Side-chain choices for a minibinder against a CdiA-CT RNase A domain

The target, a bacterial CdiA-CT RNase A domain-containing protein from Enterobacterales: MSSTFKNLNVAESVISRAIYYKRANIKSLLGGGNRGGRLTIVYPAGQEIGYGFSRGSTQRISMRSVRIVIELKEYNGKPYYILTAFPTP

The starting binder, 94 residues long: MSVKEEVEELKKLMKKDKKKLLKKIKKIKDPIEMLEHLIIYMMGESEKIEVVLEKVLKEKDGEKEIEELKKLMEENEKFVEKVLEKIVEKLKAQ

The predicted pose of the binder on its target:
Amino acid sequence: MSSTFKNLNVAESVISRAIYYKRANIKSLLGGGNRGGRLTIVYPAGQEIGYGFSRGSTQRISMRSVRIVIELKEYNGKPYYILTAFPTP
Amino acid sequence: MSVKEEVEELKKLMKKDKKKLLKKIKKIKDPIEMLEHLIIYMMGESEKIEVVLEKVLKEKDGEKEIEELKKLMEENEKFVEKVLEKIVEKLKAQ
Repeated sequence: MSSTFKNLNVAESVISRAIYYKRANIKSLLGGGNRGGRLTIVYPAGQEIGYGFSRGSTQRISMRSVRIVIELKEYNGKPYYILTAFPTP
Repeated sequence: MSVKEEVEELKKLMKKDKKKLLKKIKKIKDPIEMLEHLIIYMMGESEKIEVVLEKVLKEKDGEKEIEELKKLMEENEKFVEKVLEKIVEKLKAQ
């Protein structure tokens, strides 16, 4: 499945709300209080914020939530963070 | 515009966007607000890259441009990691 936001203004609004909603969990993960790993934020926007397509389909899927993933990983003995954000149903 | 020119314009735009992000973050005290702007930067660049990638994939001889886009994506990932590391440093100092 692939998805995109309607526009950057909508993306900014919903991402800001999602980050604020989970600010304590983000601080815990990034500030060293979490055991590491992965924080997944799914924030229902209450309105359509984007659209996507399931694999093999041309039919549009309305996206009403944002998914933000913050992940602590290790590569060649060095810690680093991966950050992604995209609309979901 | 040719796909080669599209990739070159993307490079220029992303360089400008990096400077804008760094200037904005410099004015922000709250690490969580910095993170918000970093995520929005990522989404904006991902969308711009996807638009150019779709055009390159329609090109019969676009293999070089695909490799340039891969390199650009990798460079952007490293930039995001560096900014995020600084945000994390500020979080730990609170």

The site combines a helical face of the target, including I15, S16, R23 and L30, with strand residues such as F5, Y81 and L83. The binder meets it with its second and third helices. All structures and binding effects here are computed, with nothing measured. Each variant is built on the best design so far, the incumbent, and compared with it.

The first variant has I to V at position 28 and E to K at position 77, and in a word its predicted effect is neutral. Neither position holds a steady target contact before or after, which probably explains the indifference. The starting design remains the incumbent.

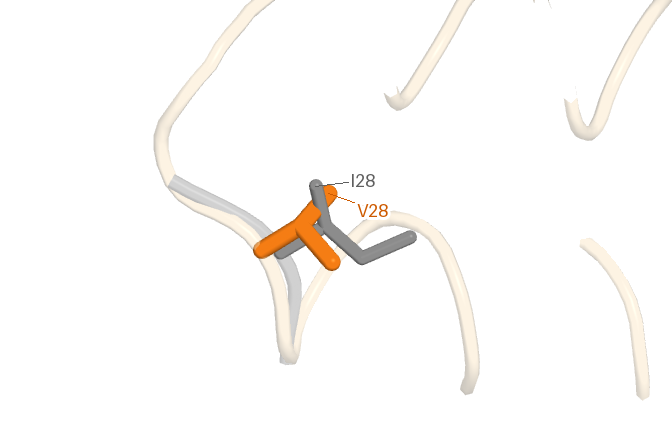
I to V at position 28, with no target residue near enough to draw; close-ups show old side chains in gray, new ones in orange and target residues in blue. The close-ups each come from a single predicted structure, whose polar contacts are dashed; the text counts only contacts that most of the models share.

For predicted binding, L to I at position 35 with E to D at position 36 is very detrimental. In the incumbent, L35 rests on target I26 and L83, and E36 hydrogen-bonds to target S16. The variant cannot be placed reliably and is dropped. Either isoleucine's branching or aspartate's shorter reach could be responsible.

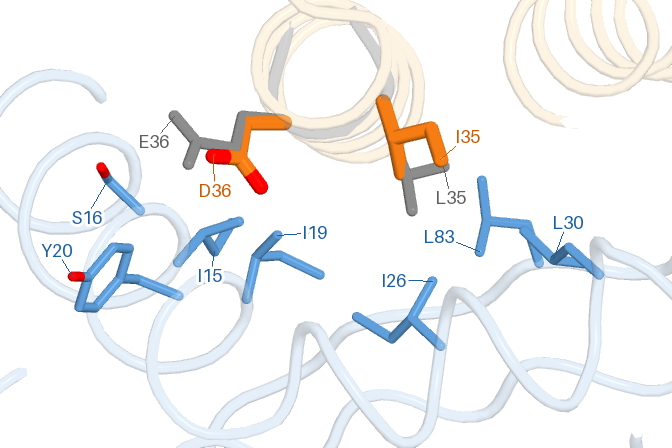
L to I at position 35 and E to D at position 36, overlaid on the earlier pose near target S16, I26 and L83.

With L to F at position 84 and L to I at position 91, the binder is predicted to outbind the incumbent. L84 touches only target Y81, whereas F84 also reaches target L30, L72 and L83. I91 keeps target L30 but gives up K27. An aromatic ring filling a hydrophobic patch is the plausible explanation, though the pair is not separated. Both carry forward.

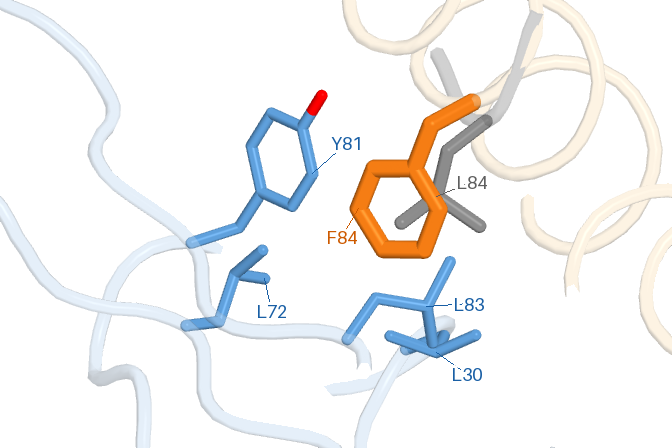
L to F at position 84, with target L30, L72, Y81 and L83.

Next come E to D at position 36 and F to L at position 84. Modelled binding is sharply diminished, with no trustworthy pose, so neither stays. The pair removes the ring and shortens the partner of target S16. Since the starting design docks with L84, suspicion falls on D36, which both unplaceable variants share.

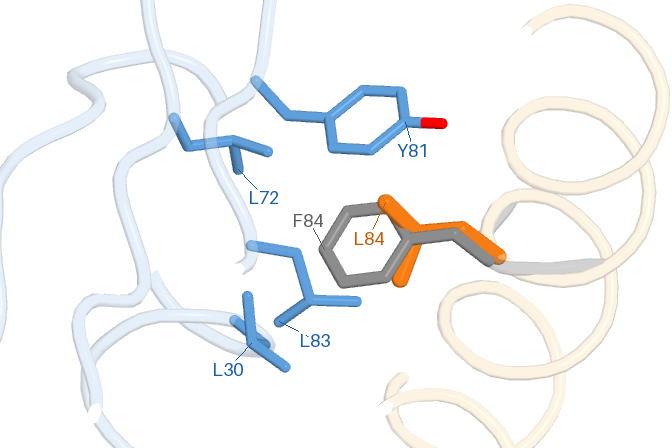
F to L at position 84, overlaid on the earlier pose with target L30, L72, Y81 and L83.

The binder bearing L to G at position 35 and E to K at position 81 is predicted to engage far less tightly than the incumbent. It has no dependable pose and is discarded. Glycine removes the side chain lying on target L83 and may loosen the helix, while lysine reverses a charge beside target Y81.

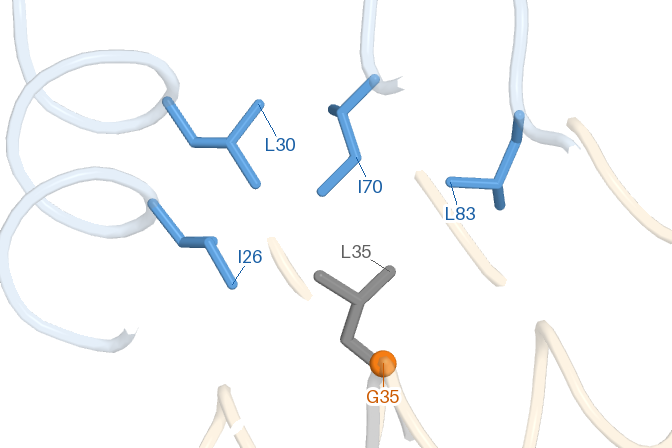
L to G at position 35, overlaid on the earlier pose with target I26, L30, I70 and L83.

If I had to sum up I to A at position 39, the prediction would be better. I39 only grazes target I15, I19, I68 and A85, and alanine is similarly light on I15, I19 and L83. Elsewhere, binder I32 gains target R23 and binder L35 trades target L83 for I26. The smaller side chain may let the helix settle differently. A39 is kept.

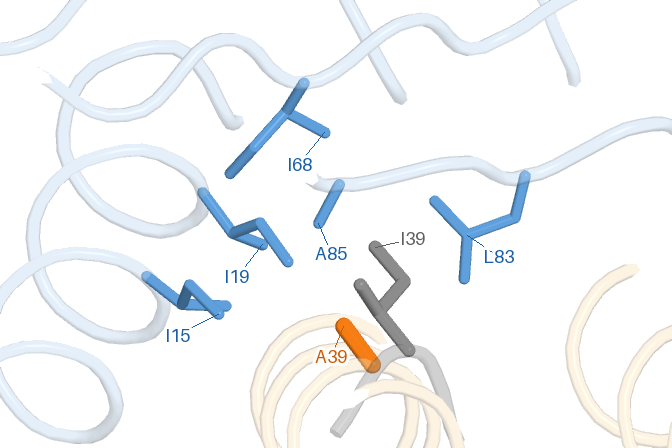
I to A at position 39, with target I15, I19, I68, L83 and A85.

As far as modelled binding goes, L to S at position 38 with K to R at position 92 is strongly detrimental. Serine loses leucine's contact with target L83. Arginine swaps lysine's hydrogen bond to target N34 for bonds to the backbone of target L30 and G33. I suspect the lost hydrophobic contact, but the two are confounded, and both are dropped.

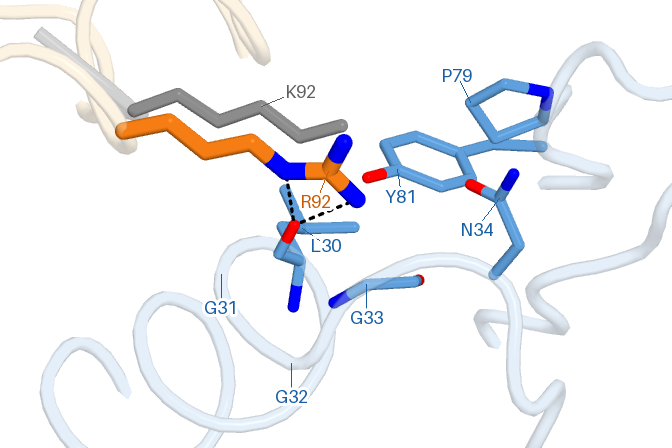
K to R at position 92, with target L30, G33, N34 and their neighbours.

With E to S at both position 47 and position 81, the binder appears in the model to beat the incumbent. S47 still lies against target F5 but lacks glutamate's hydrogen bond to its backbone. Position 81 shifts from brushing target Y80 to brushing Y81, and binder K92 loses target G31 and N34. These contacts don't explain the gain. Both serines carry forward.

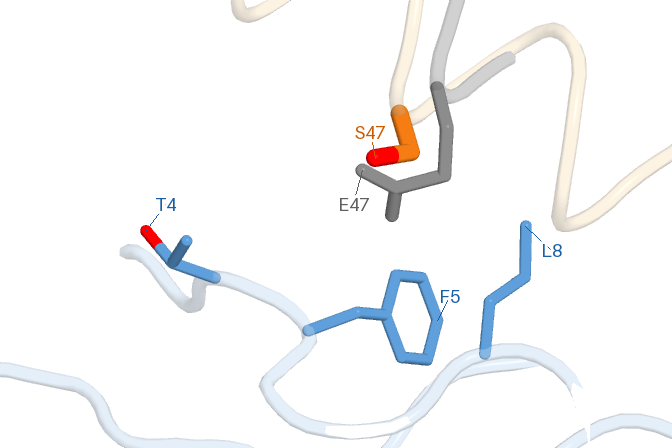
E to S at position 47, with target T4, F5 and L8.

Now take L to F at position 38 and V to A at position 88. Predicted binding falls steeply, and the incumbent stays. Phenylalanine fails to keep leucine's hold on target L83, while alanine retains target L30 but loses Y81. Both thin the hydrophobic packing, so either could matter.

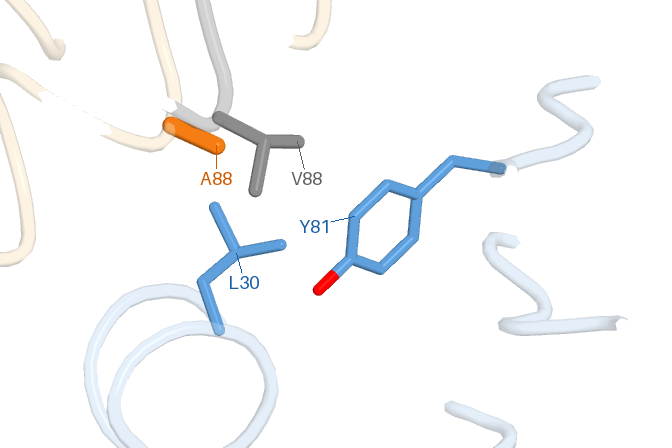
V to A at position 88, with target L30 and Y81.

The binder bearing M to G at position 43 is predicted to engage more tightly than the incumbent. Methionine sits against target F5, A11, I15 and A85, while glycine hardly reaches that surface. However, binder A39 now meets target I19, and binder S47 gains target T4 and a hydrogen bond to the F5 backbone. Removing bulk perhaps allows a closer approach, outweighing glycine's usual cost in a helix. G43 is kept.

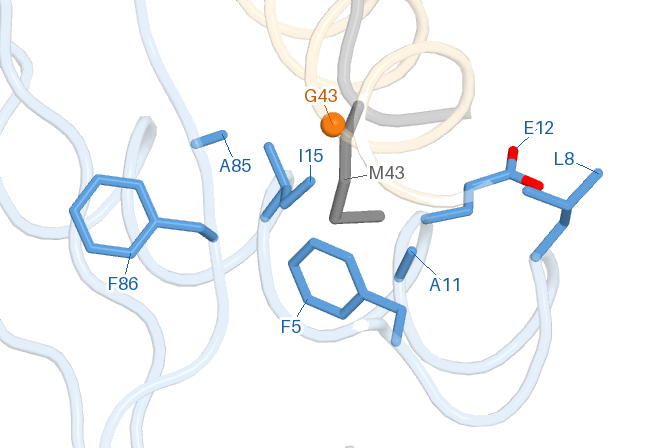
M to G at position 43, with target F5, A11, I15, A85 and nearby residues.

For E to D at position 33 with E to K at position 85, the one-word prediction is better. E33 has no steady partner, but D33 forms a salt bridge with target R23, as does binder D30. Position 85 lies on target Y81 either way. The acidic pair around the arginine is an appealing explanation, although lysine may contribute. Both carry forward.

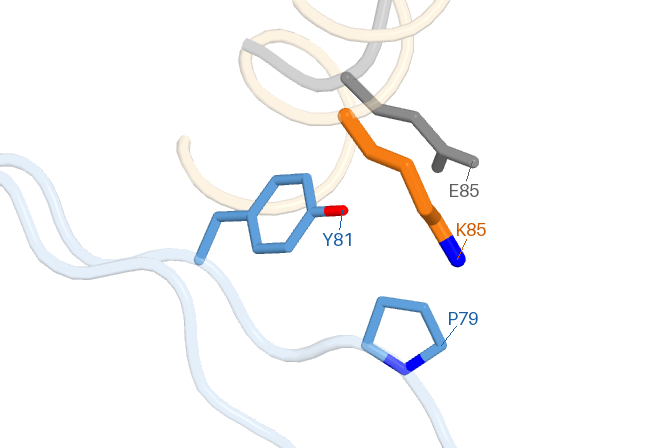
E to K at position 85, with target P79 and Y81.

Where predicted binding is concerned, L to F at position 38 with K to V at position 92 is severely detrimental. No reliable pose emerges, and both are dropped. L38 supplies a contact with target L83, and valine cannot make lysine's hydrogen bond to target N34.

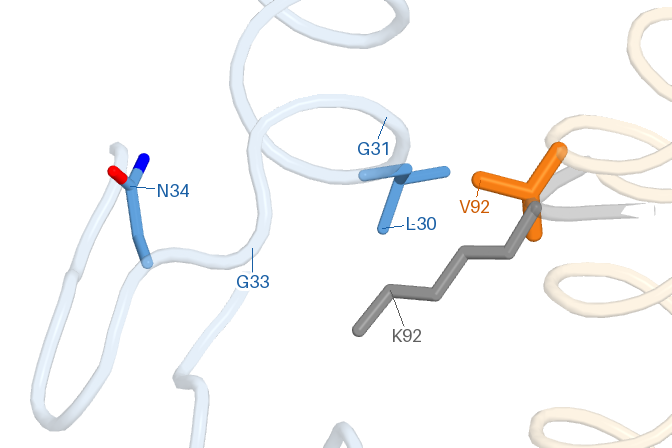
K to V at position 92, with target L30, G31, G33 and N34.

With L to R at position 38 alone, the binder is expected to fall far short of the incumbent, which stays. Again there is no credible pose. This isolates position 38, and with the serine and phenylalanine variants it suggests that target L83 needs a neighbour of leucine's shape as well as its hydrophobicity.

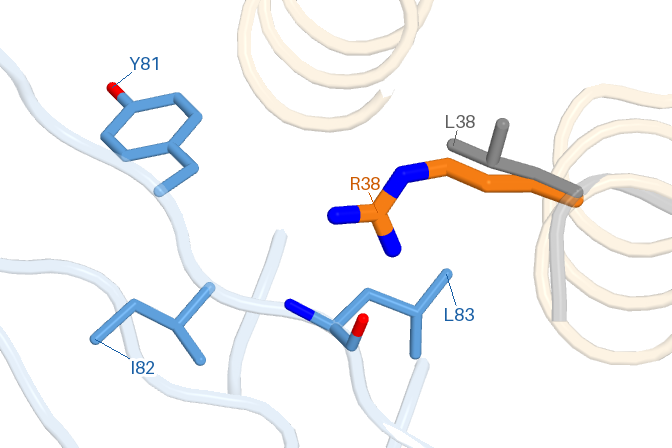
L to R at position 38, overlaid on the earlier pose with target Y81, I82 and L83.

Here we examine E to Q at position 36 and A to W at position 39. Computed binding is greatly diminished, so neither is kept. Glutamine leaves target S16 for a hydrogen bond to the backbone of target E12. Tryptophan spreads from target L83 across I15, I19, I68, I70, T84 and A85, but the pose shifts, and binder L35 and L38 both lose target L83. The ring may be wedging the helix out of place.

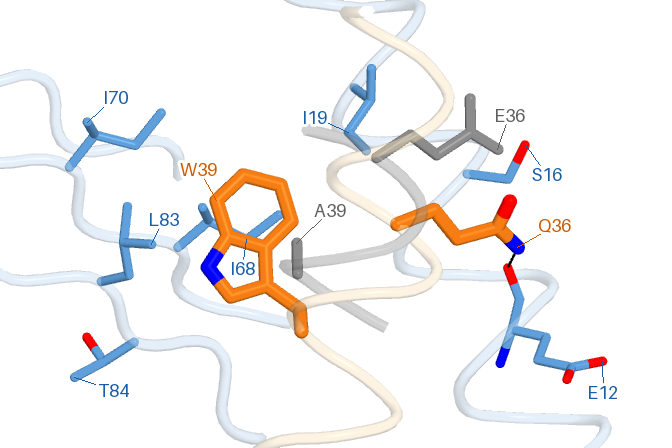
A to W at position 39 and E to Q at position 36, with target E12, S16, I19, L83 and nearby residues.

The binder bearing E to K at position 36 and E to Y at position 77 is predicted to engage about as tightly as the incumbent, which stays. K36 lies on target S16 and I19 without the hydrogen bond, and Y77 merely skims target T84. The salt bridges to target R23 vanish, while binder E54 gains one with target R60. So position 36 need not be acidic, and reaching S16 may matter more.

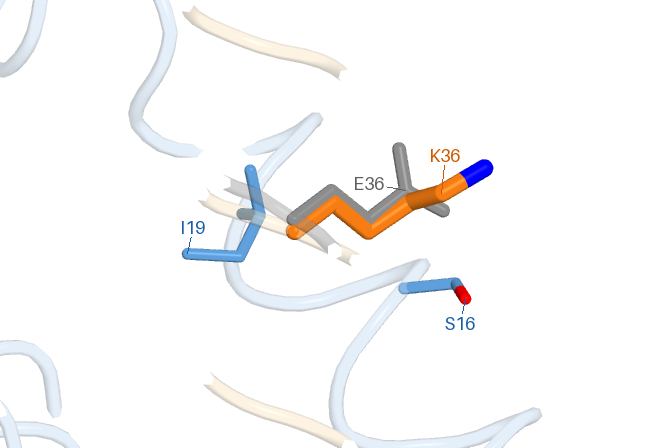
E to K at position 36, with target S16 and I19.

In a word, S to I at position 81 is predicted to be neutral. Serine touches target Y80 and hydrogen-bonds to the Y81 backbone, whereas isoleucine simply leans on Y81. Hydrophobic contact may offset the lost bond. S81 stays.

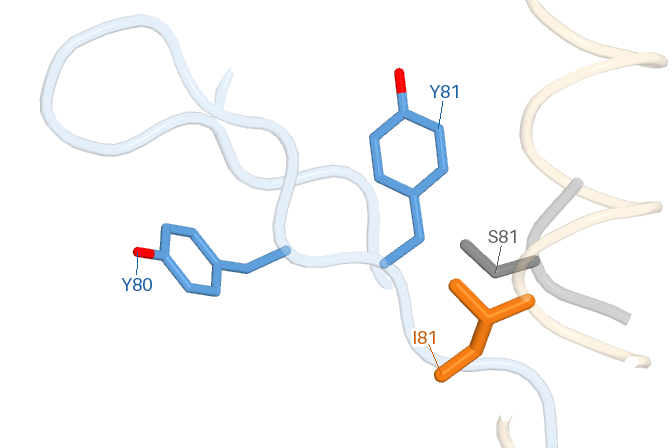
S to I at position 81, with target Y80 and Y81.

In terms of modelled binding, S to L at position 47 with E to V at position 54 is highly detrimental. Leucine moves to target N7 and L8, giving up T4 and the F5 backbone bond. Valine loses glutamate's hydrogen bond to target Y51 and its contact with F53. Either lost polar anchor could account for this, and both substitutions are dropped.

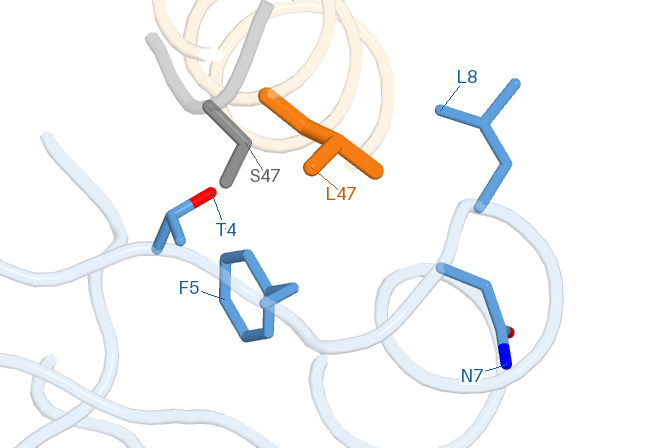
S to L at position 47, with target T4, F5, N7 and L8.

The best design overall carries D33, A39, G43, S47, S81, F84, K85 and I91, and is predicted to bind far better than the start, with a confidently modelled interface: MSVKEEVEELKKLMKKDKKKLLKKIKKIKDPIDMLEHLAIYMGGESSKIEVVLEKVLKEKDGEKEIEELKKLMEENEKFVSKVFKKIVEKIKAQ

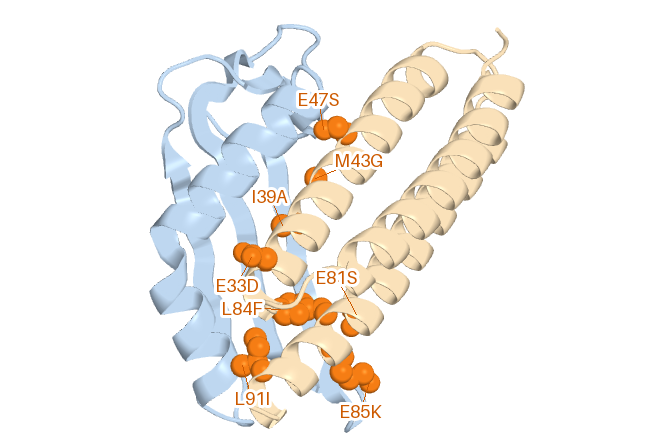
The final complex, with the target pale blue, the binder pale orange and side chains that differ from the start as orange spheres.

For this target, the predictions favor a hydrophobic centre: binder L35 and especially L38 against target L83, F84 in the patch around target L30, L72 and Y81, and V88 and I91 alongside. They favor small residues at binder positions 39 and 43, facing the surface around target I15. Around the edge, the preferred design pairs binder D30 and D33 with target R23, a long polar side chain at position 36 with target S16, and binder S47, E54 and K92 with the target's F5 backbone, Y51 and N34. Binder positions 28 and 77 look permissive, and 81 accepts serine or isoleucine.

The clearest thing to avoid is replacing L38. On the weaker evidence of paired substitutions, the predictions also disfavor isoleucine or glycine at 35, aspartate at 36, tryptophan at 39, alanine at 88, and hydrophobic replacements at 47 and 54.